# Shaping a nanobody against protocadherin-15

Target, a cadherin domain of human protocadherin-15: QEEYRPPPVSELATKGTMVGVISAAAINQSIVYSIVSGNEEDTFGINNITGVIYVNGPLDYETRTSYVLRVQADSLEVVLANLRVPSKSNTAKVYIEIQDENNHPPVF

Starting nanobody: QVQLQESGGGLEQPGGSLRLSCATSGVTLDDSITGWYRQAPGKQRELVATFFSDGRRNYADFVEGRFTISRDNAKNTVYLQMNGLRPEDTAVYYCHAIEQRYSSSGYDVYWGQGTQVTVSS

The two are predicted to dock like this:
């Protein structure tokens, strides 16, 4: 699967909130996941072995409403041999939308 | 600074046992994939055992149930219990860690210096 579109994430979501799950197909191989682009402020994280993407930094709808992450899946042996080379065949796009919570204080 | 230091290697007889230890510092084991590789003279490195951050463990086929990997987070130490040792287990054993990098959503890979295991024929 080359594209993932999880449900929108509340801008009030706290660190650790699950965003979505990435799964690469591999027969008899352990897979290591990483986010390789679209995450310059480390707003999201990924669990290297489960592929779970989670909130890792503050979200603010007024600052940024969406993210496109590229996630890479590598075999454990490739990772340990330091042969990681991003390519289209082992990366996926994750489209994350931020949900506006309308949390502005009253104005007099 | 990250450090991985192996110990517990040595000379043993066939059928004997050794416990390898990998003392870690500067690594959060709960967030790391840890494990052991080995390399015998003139051979390629082989993955021996892996301890995943979620508690799963995986072993190479040649282990045949003889080795057990474990992790003690309170002591920051990863172990390899080696039972039923054979001459073909003779190698330098290296521990490794793959640590989640929270600041870039990637990971870093660390290796120890190795400990020699010799099983006499």
């Amino acid at each position: 699967q080359e594209e993932y579109r999880p449900p929108p994430v509340s801008e009030l979501a706290t660190k650790g909130t699950m965003v979505g799950v990435i799964s690469a197909a591999a027969i008899n191989q352990s897979i290591v996941y990483s986010i390789v682009s679209g995450n310059e402020e480390d707003t999201f994280g990924i669990n290297n072995i489960t592929g779970v993407i989670y909130v890792n930094g503050p979200l603010d709808y007024e600052t940024r409403t969406s993210y496109v992450l590229r996630v890479q899946a590598d075999s454990l042996e490739v990772v340990l041999a330091n042969l990681r080379v991003p390519s289209k065949s082992n990366t996926a796009k994750v489209y994350i939308e931020i949900q506006d919570e309308n949390n502005h204080p009253p104005v007099f | 600074q990250v450090q991985l230091q192996e110990s517990g290697g040595g000379l043993e007889q066939p059928g004997g046992s050794l416990r390898l230890s990998c003392a870690t510092s500067g690594v959060t084991l709960d967030d790391s994939i840890t494990g052991w590789y080995r390399q015998a003279p003139g051979k390629q490195r082989e993955l021996v055992a892996t301890f995943f951050s979620d508690g799963r463990r995986n072993y190479a086929d040649f282990v045949e149930g003889r080795f057990t990997i474990s992790r003690d987070n309170a002591k920051n130490t990863v172990y390899l219990q080696m039972n039923g040792l054979r001459p073909e287990d003779t190698a330098v054993y290296y521990c490794h860690a793959i640590e989640q990098r929270y600041s870039s959503s990637g990971y870093d890979v660390y290796w120890g210096q190795g400990t020699q295991v010799t099983v006499s024929s």

The target site combines a helix bearing L76, V79 and L80, strands including V32–I35 and F44–I46, and loops bearing D42, N48, I49 and R84. All structures and outcomes here are computed predictions, not laboratory measurements.

Numbering is sequential along each chain, and residues below belong to the nanobody unless marked as the target's. Each variant is compared with its parent, the best design so far.

## CDR2 and the interface rim

Problem: D54 in CDR2 grazes target I49, and G106 in CDR3 grazes target S34, I35 and N48. D54P+G106N would impair recognition. True?

Solution: Not true; predicted recognition stays about level, and the parent remains. P54 has no stable contact, and N106 still only brushes the same neighbours.

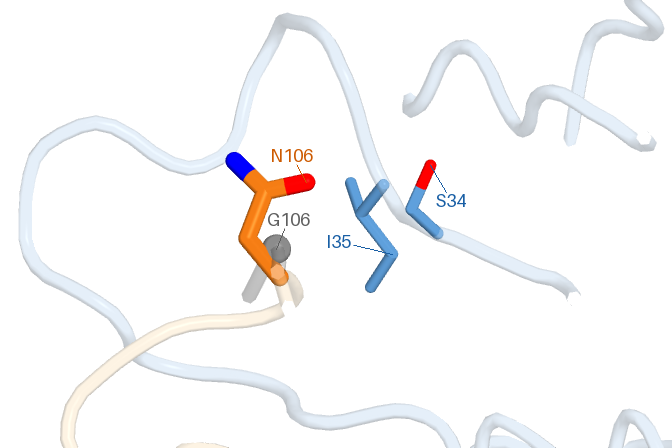
G106N beside target S34 and I35, with the old side chain gray, the new orange and target residues blue. In every panel, a dashed line is a polar contact in that particular model; the discussion ignores those that don't recur across predictions.

Problem: In CDR2, T50 rests against target L76 and S53 grazes target I49. May we ask whether T50D+S53Y reduces the binder's hold?

Solution: Yes, the predicted hold is reduced. No reliable pose emerges, though placing a charge beside leucine may be costly.

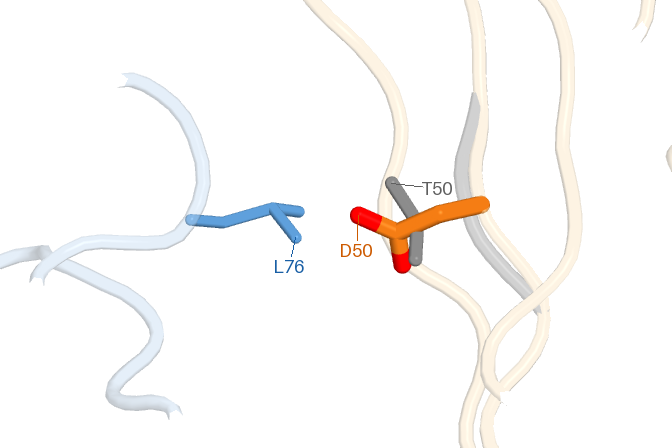
T50D near target L76, laid onto the parent's pose.

## CDR3 along the helix and strands

Problem: H96 contacts target L80, while Y102 skims target D42, Y54 and N56. Would swapping the parent for H96W+Y102E improve our hit?

Solution: Yes, a predicted improvement, and this becomes the parent. W96 spans target L76 and L80, while E102 has no stable contact. Q100 shifts a hydrogen bond from target N48 to target Y54, and S105 loses one to target N39. Broader helix coverage may help, but neither mutation is isolated.

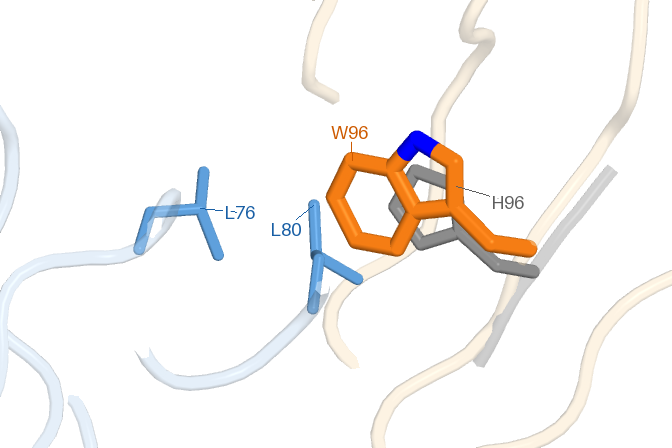
H96W beside target L76 and L80.

Problem: Q100 touches target N48 and hydrogen-bonds to target Y54 and the target I46 backbone. S104's backbone bonds to target D42. Q100I+S104R would impair recognition. True?

Solution: True, predicted recognition is impaired. I100 lies against target N48 and I49, and R104 forms a salt bridge with target D42. These apparently cannot replace glutamine's hydrogen bonds and S105's lost backbone bond to target I35.

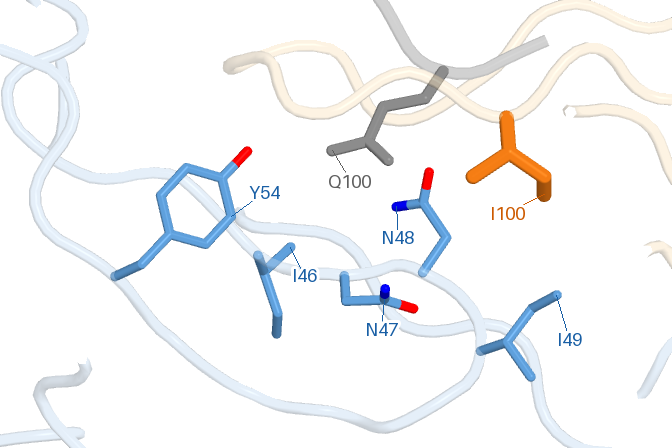
Q100I among target I46, N48, I49 and Y54.

Problem: D54 grazes target I49, and Q100 bonds to target I46 and Y54. Does D54I+Q100H loosen the hold?

Solution: Yes, the modelled hold weakens. I54 makes no lasting contact. H100 bonds to target N48 and Y54, but the link to target I46 disappears, as does S105's to target I35. Those backbone links probably matter.

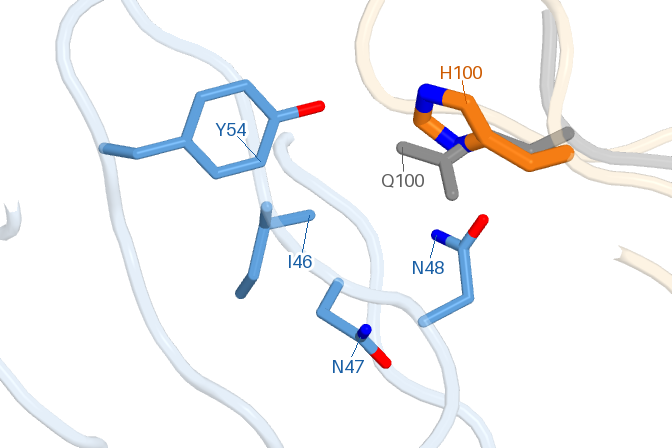
Q100H among target I46, N48 and Y54.

Problem: W96 covers target L76 and L80, and Y107 lies against target V32, S34, V79 and R84. Would W96H+Y107F improve our hit?

Solution: No, it is predicted to be a lateral change, so the parent stays. H96 reaches only target L80, while F107 keeps tyrosine's neighbours and adds target N48. The hydroxyl seems dispensable, and tryptophan's benefit looks less certain.

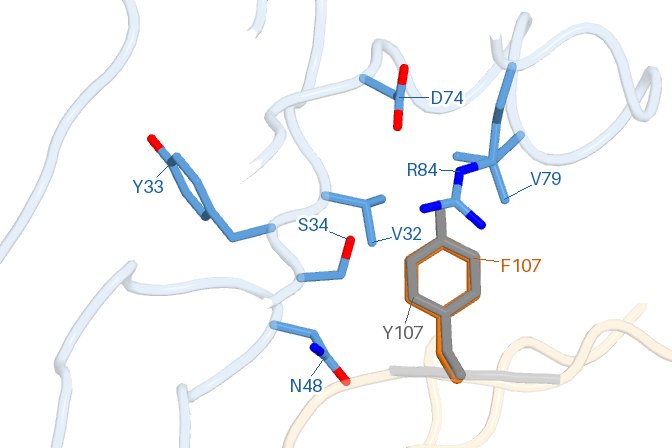
Y107F among target V32, S34, N48, V79 and R84.

Problem: S104 bonds through its backbone to target D42. S104G would impair recognition. True?

Solution: Not true; predicted recognition improves greatly, giving a new parent. G104 pairs backbone to backbone with target I46, and Q100 trades its bond to target Y54 for bonds to target N48. Lacking a side chain, glycine probably lets the loop bend closer to the strand.

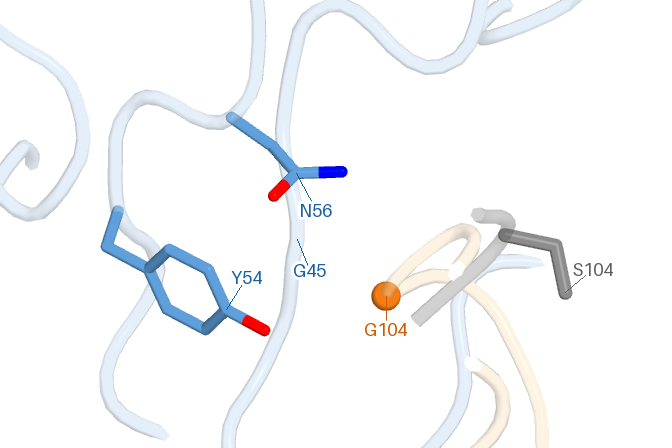
S104G near target G45, Y54 and N56, with the old binder laid onto the new pose.

## Aromatic contacts around the helix

Problem: F52 in CDR2 touches target S30. Might F52W reduce the hold?

Solution: No, the predicted hold is essentially unaffected, and the parent stays. W52 reaches target S30, I49 and L76, so extra contact alone does not explain the outcome.

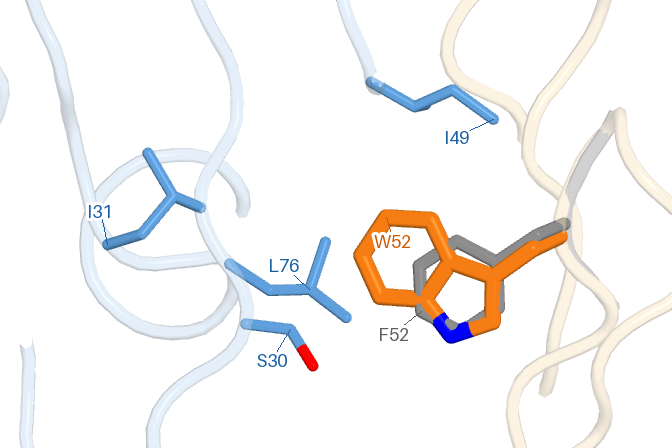
F52W beside target S30, I49 and L76.

Problem: F52 touches target S30, and Y107 now adds a hydrogen bond to target R84 to its ring contacts. Would F52W+Y107F improve on the parent?

Solution: No, the prediction is a sideways move, and neither mutation is kept. W52 again reaches further. F107 retains the ring contacts without the hydrogen bond, suggesting that bond contributes little.

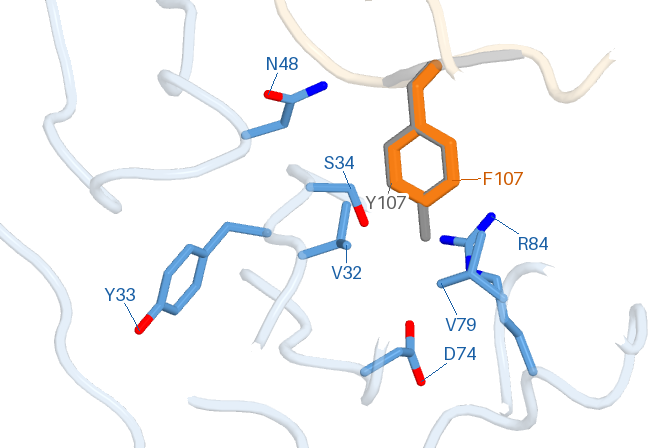
Y107F among target V32, S34, V79 and R84.

Problem: W96 covers target L76 and L80, while V109 in CDR3 brushes target V79 and L80. W96Q+V109F would impair recognition. True?

Solution: True, predicted recognition is severely impaired. With no dependable pose, the cause is uncertain. Polar glutamine may suit the leucines poorly, or phenylalanine may crowd the helix.

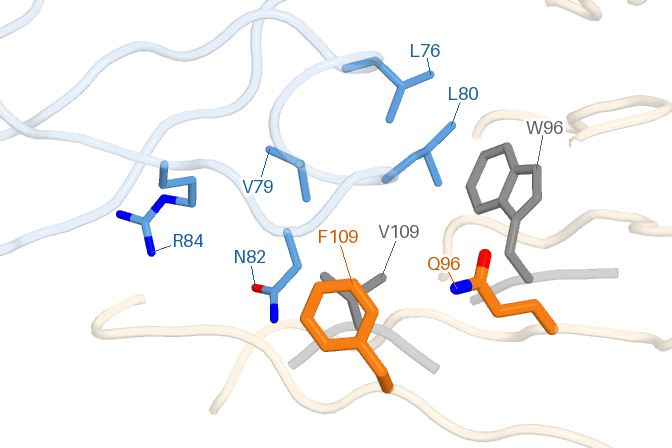
W96Q+V109F near target L76, V79 and L80.

## The CDR3 tip and its flanks

Problem: S103 sits against target D42, and its backbone bonds to target N56. Does S103Y reduce the hold?

Solution: Yes, the computed hold falls sharply. Y103 only grazes target D42, the bond to target N56 vanishes, and Q100 loses its bonds to target N48. The bulky ring probably displaces the loop.

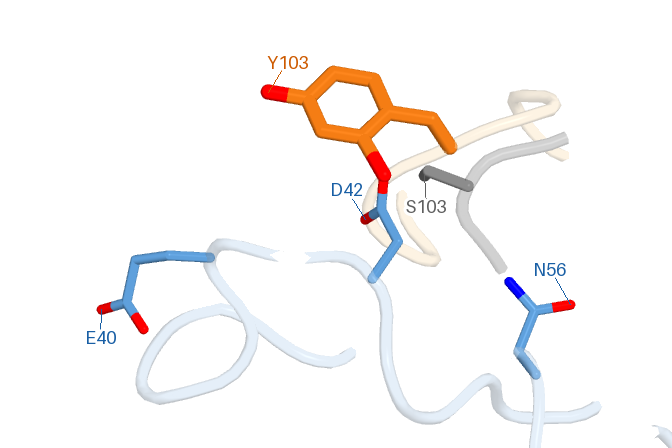
S103Y near target E40, D42 and N56.

Problem: G104 and S105 pair with the backbones of target I46 and I35 respectively, and S105 also bonds to target N39. Would G104L+S105V improve our hit?

Solution: No, a large predicted setback. L104 makes only glancing contacts, and V105 touches target V36 and N39 without hydrogen bonds. G106 takes over the pairing with target I35, suggesting that the larger side chains shift the loop out of register.

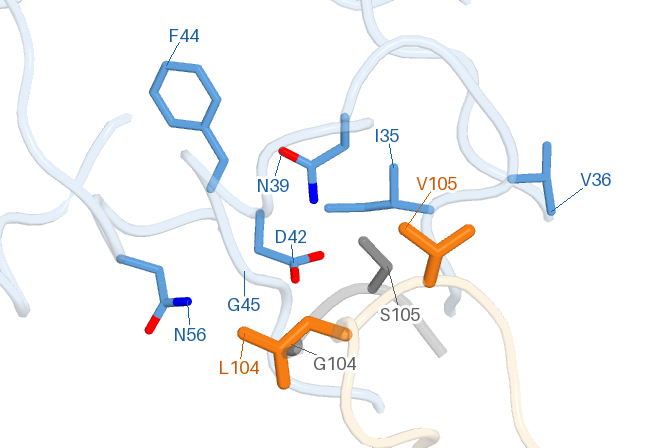
G104L+S105V among target I35, V36, N39 and D42.

Problem: G106 skims target S34, while Y107 contacts target V32, S34 and V79 and bonds to target R84. G106D+Y107F would impair recognition. True?

Solution: Not true; predicted recognition improves, and both mutations carry forward. D106 forms a salt bridge with target R84, and F107 keeps the ring contacts. The charge pair is the likelier cause, since earlier variants containing Y107F stay level, though G106D is never tested alone.

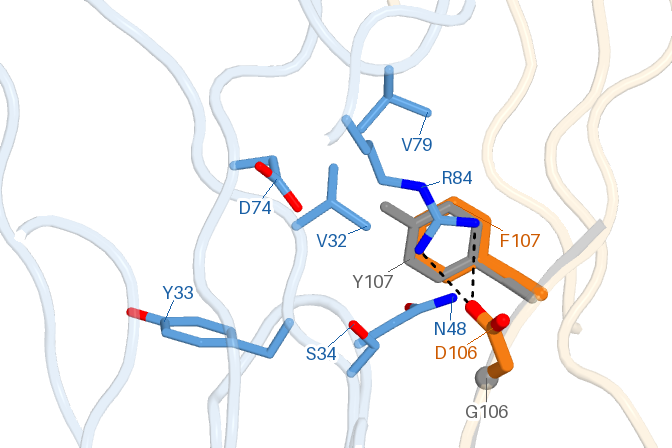
G106D+Y107F among target V32, S34, V79 and R84.

Problem: W96 covers target L76 and L80, and G104 pairs with target I46. May we ask whether W96H+G104S loosens the hold?

Solution: Yes, the expected hold is much weaker. H96 keeps only target L80, and S104 has no stable contact. Given the isolated effect of S104G, losing glycine probably explains much of this.

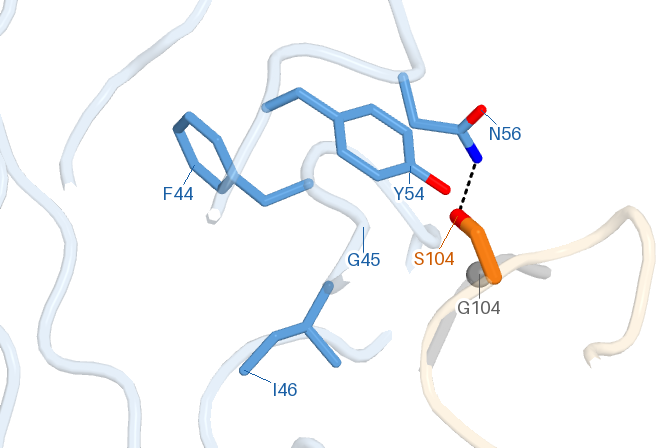
G104S near target G45, I46, Y54 and N56.

Problem: T50 in CDR2 touches target L76, and F107 meets target V32, S34, V79 and R84. Would switching to T50F+F107L improve our hit?

Solution: No, a major setback is predicted. F50 touches target S30 and L76. L107 gains target N48 but loses target S34 and R84, and S105 loses its pairing with target I35. Either crowding at 50 or the missing ring at 107 could be responsible.

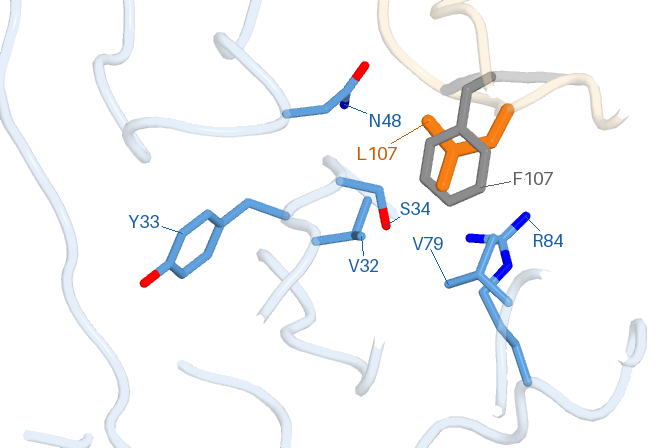
F107L among target V32, S34, N48, V79 and R84.

Problem: W96 spans target L76 and L80, while S105 bonds to target I35 and N39. W96F+S105I would impair recognition. True?

Solution: True, modelled recognition suffers greatly. F96 reaches only target L80, and I105 merely rests against target N39. Backbone bonds from 103, 104 and 105 all disappear, suggesting that branched isoleucine unseats the tip, though F96 may contribute.

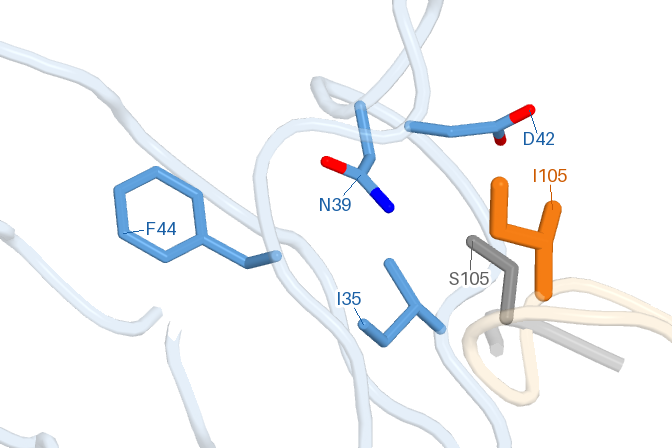
S105I near target I35, N39, D42 and F44.

Problem: S103 contacts target D42 and N56, and D106 pairs with the charge of target R84. Does S103Y+D106L reduce the hold?

Solution: Yes, the predicted hold drops steeply. L106 loses the salt bridge and finds no steady partner. Y103 still touches target D42 and N56, but the backbone pairings with target I46 and I35 slip to Y103 and G104. Both the slip and the lost charge plausibly hurt.

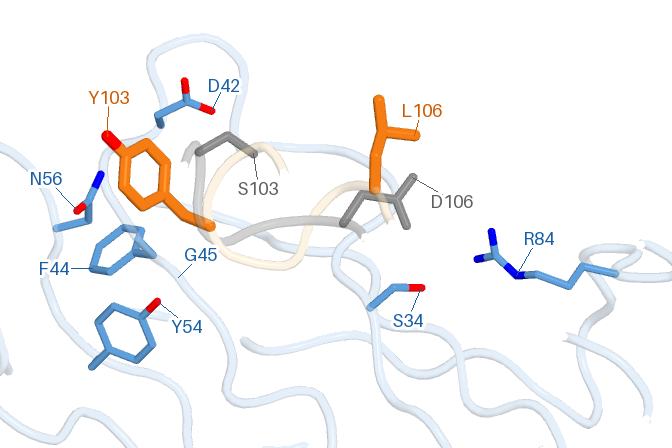
S103Y+D106L near target S34, D42, N56 and R84.

## What this target wants

The best design carries H96W+Y102E+S104G+G106D+Y107F and is predicted to bind far better than the start, with a confidently modelled interface.

Its sequence: QVQLQESGGGLEQPGGSLRLSCATSGVTLDDSITGWYRQAPGKQRELVATFFSDGRRNYADFVEGRFTISRDNAKNTVYLQMNGLRPEDTAVYYCWAIEQRESGSDFDVYWGQGTQVTVSS

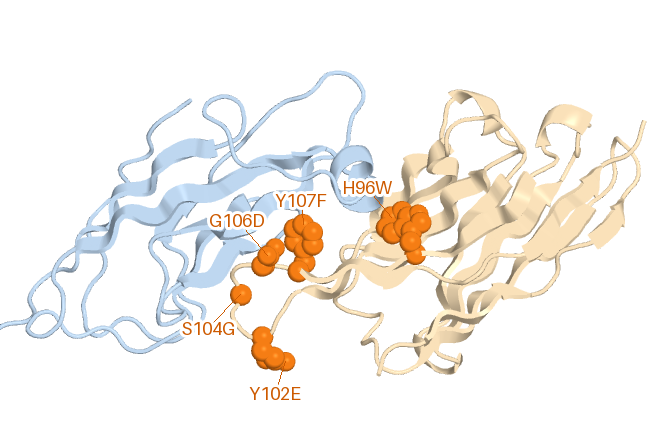
The whole complex, with the target pale blue, the nanobody pale orange and mutated side chains as orange spheres.

The predictions favor a compact CDR3 tip. S103, G104 and S105 use their backbones to bond to target N56, I46 and I35 respectively, and glycine at 104 has the clearest support. Nearby, they favor glutamine at 100 for hydrogen bonds to target I46 and N48, aspartate at 106 facing target R84, and an aromatic ring at 107, with the hydroxyl apparently optional.

The target helix appears to want nonpolar cover, supplied by Y37, L47, T50, I98, W111 and a ring at 96. I33 and F52 cover target I49, and enlarging F52 brings no clear gain.

Above all, the predictions argue against bulk at 103–105. Variants that replace Q100, put charge or bulk at 50, or remove the ring at 96 or 107 also fare worse, although each carries a second mutation that may share the blame.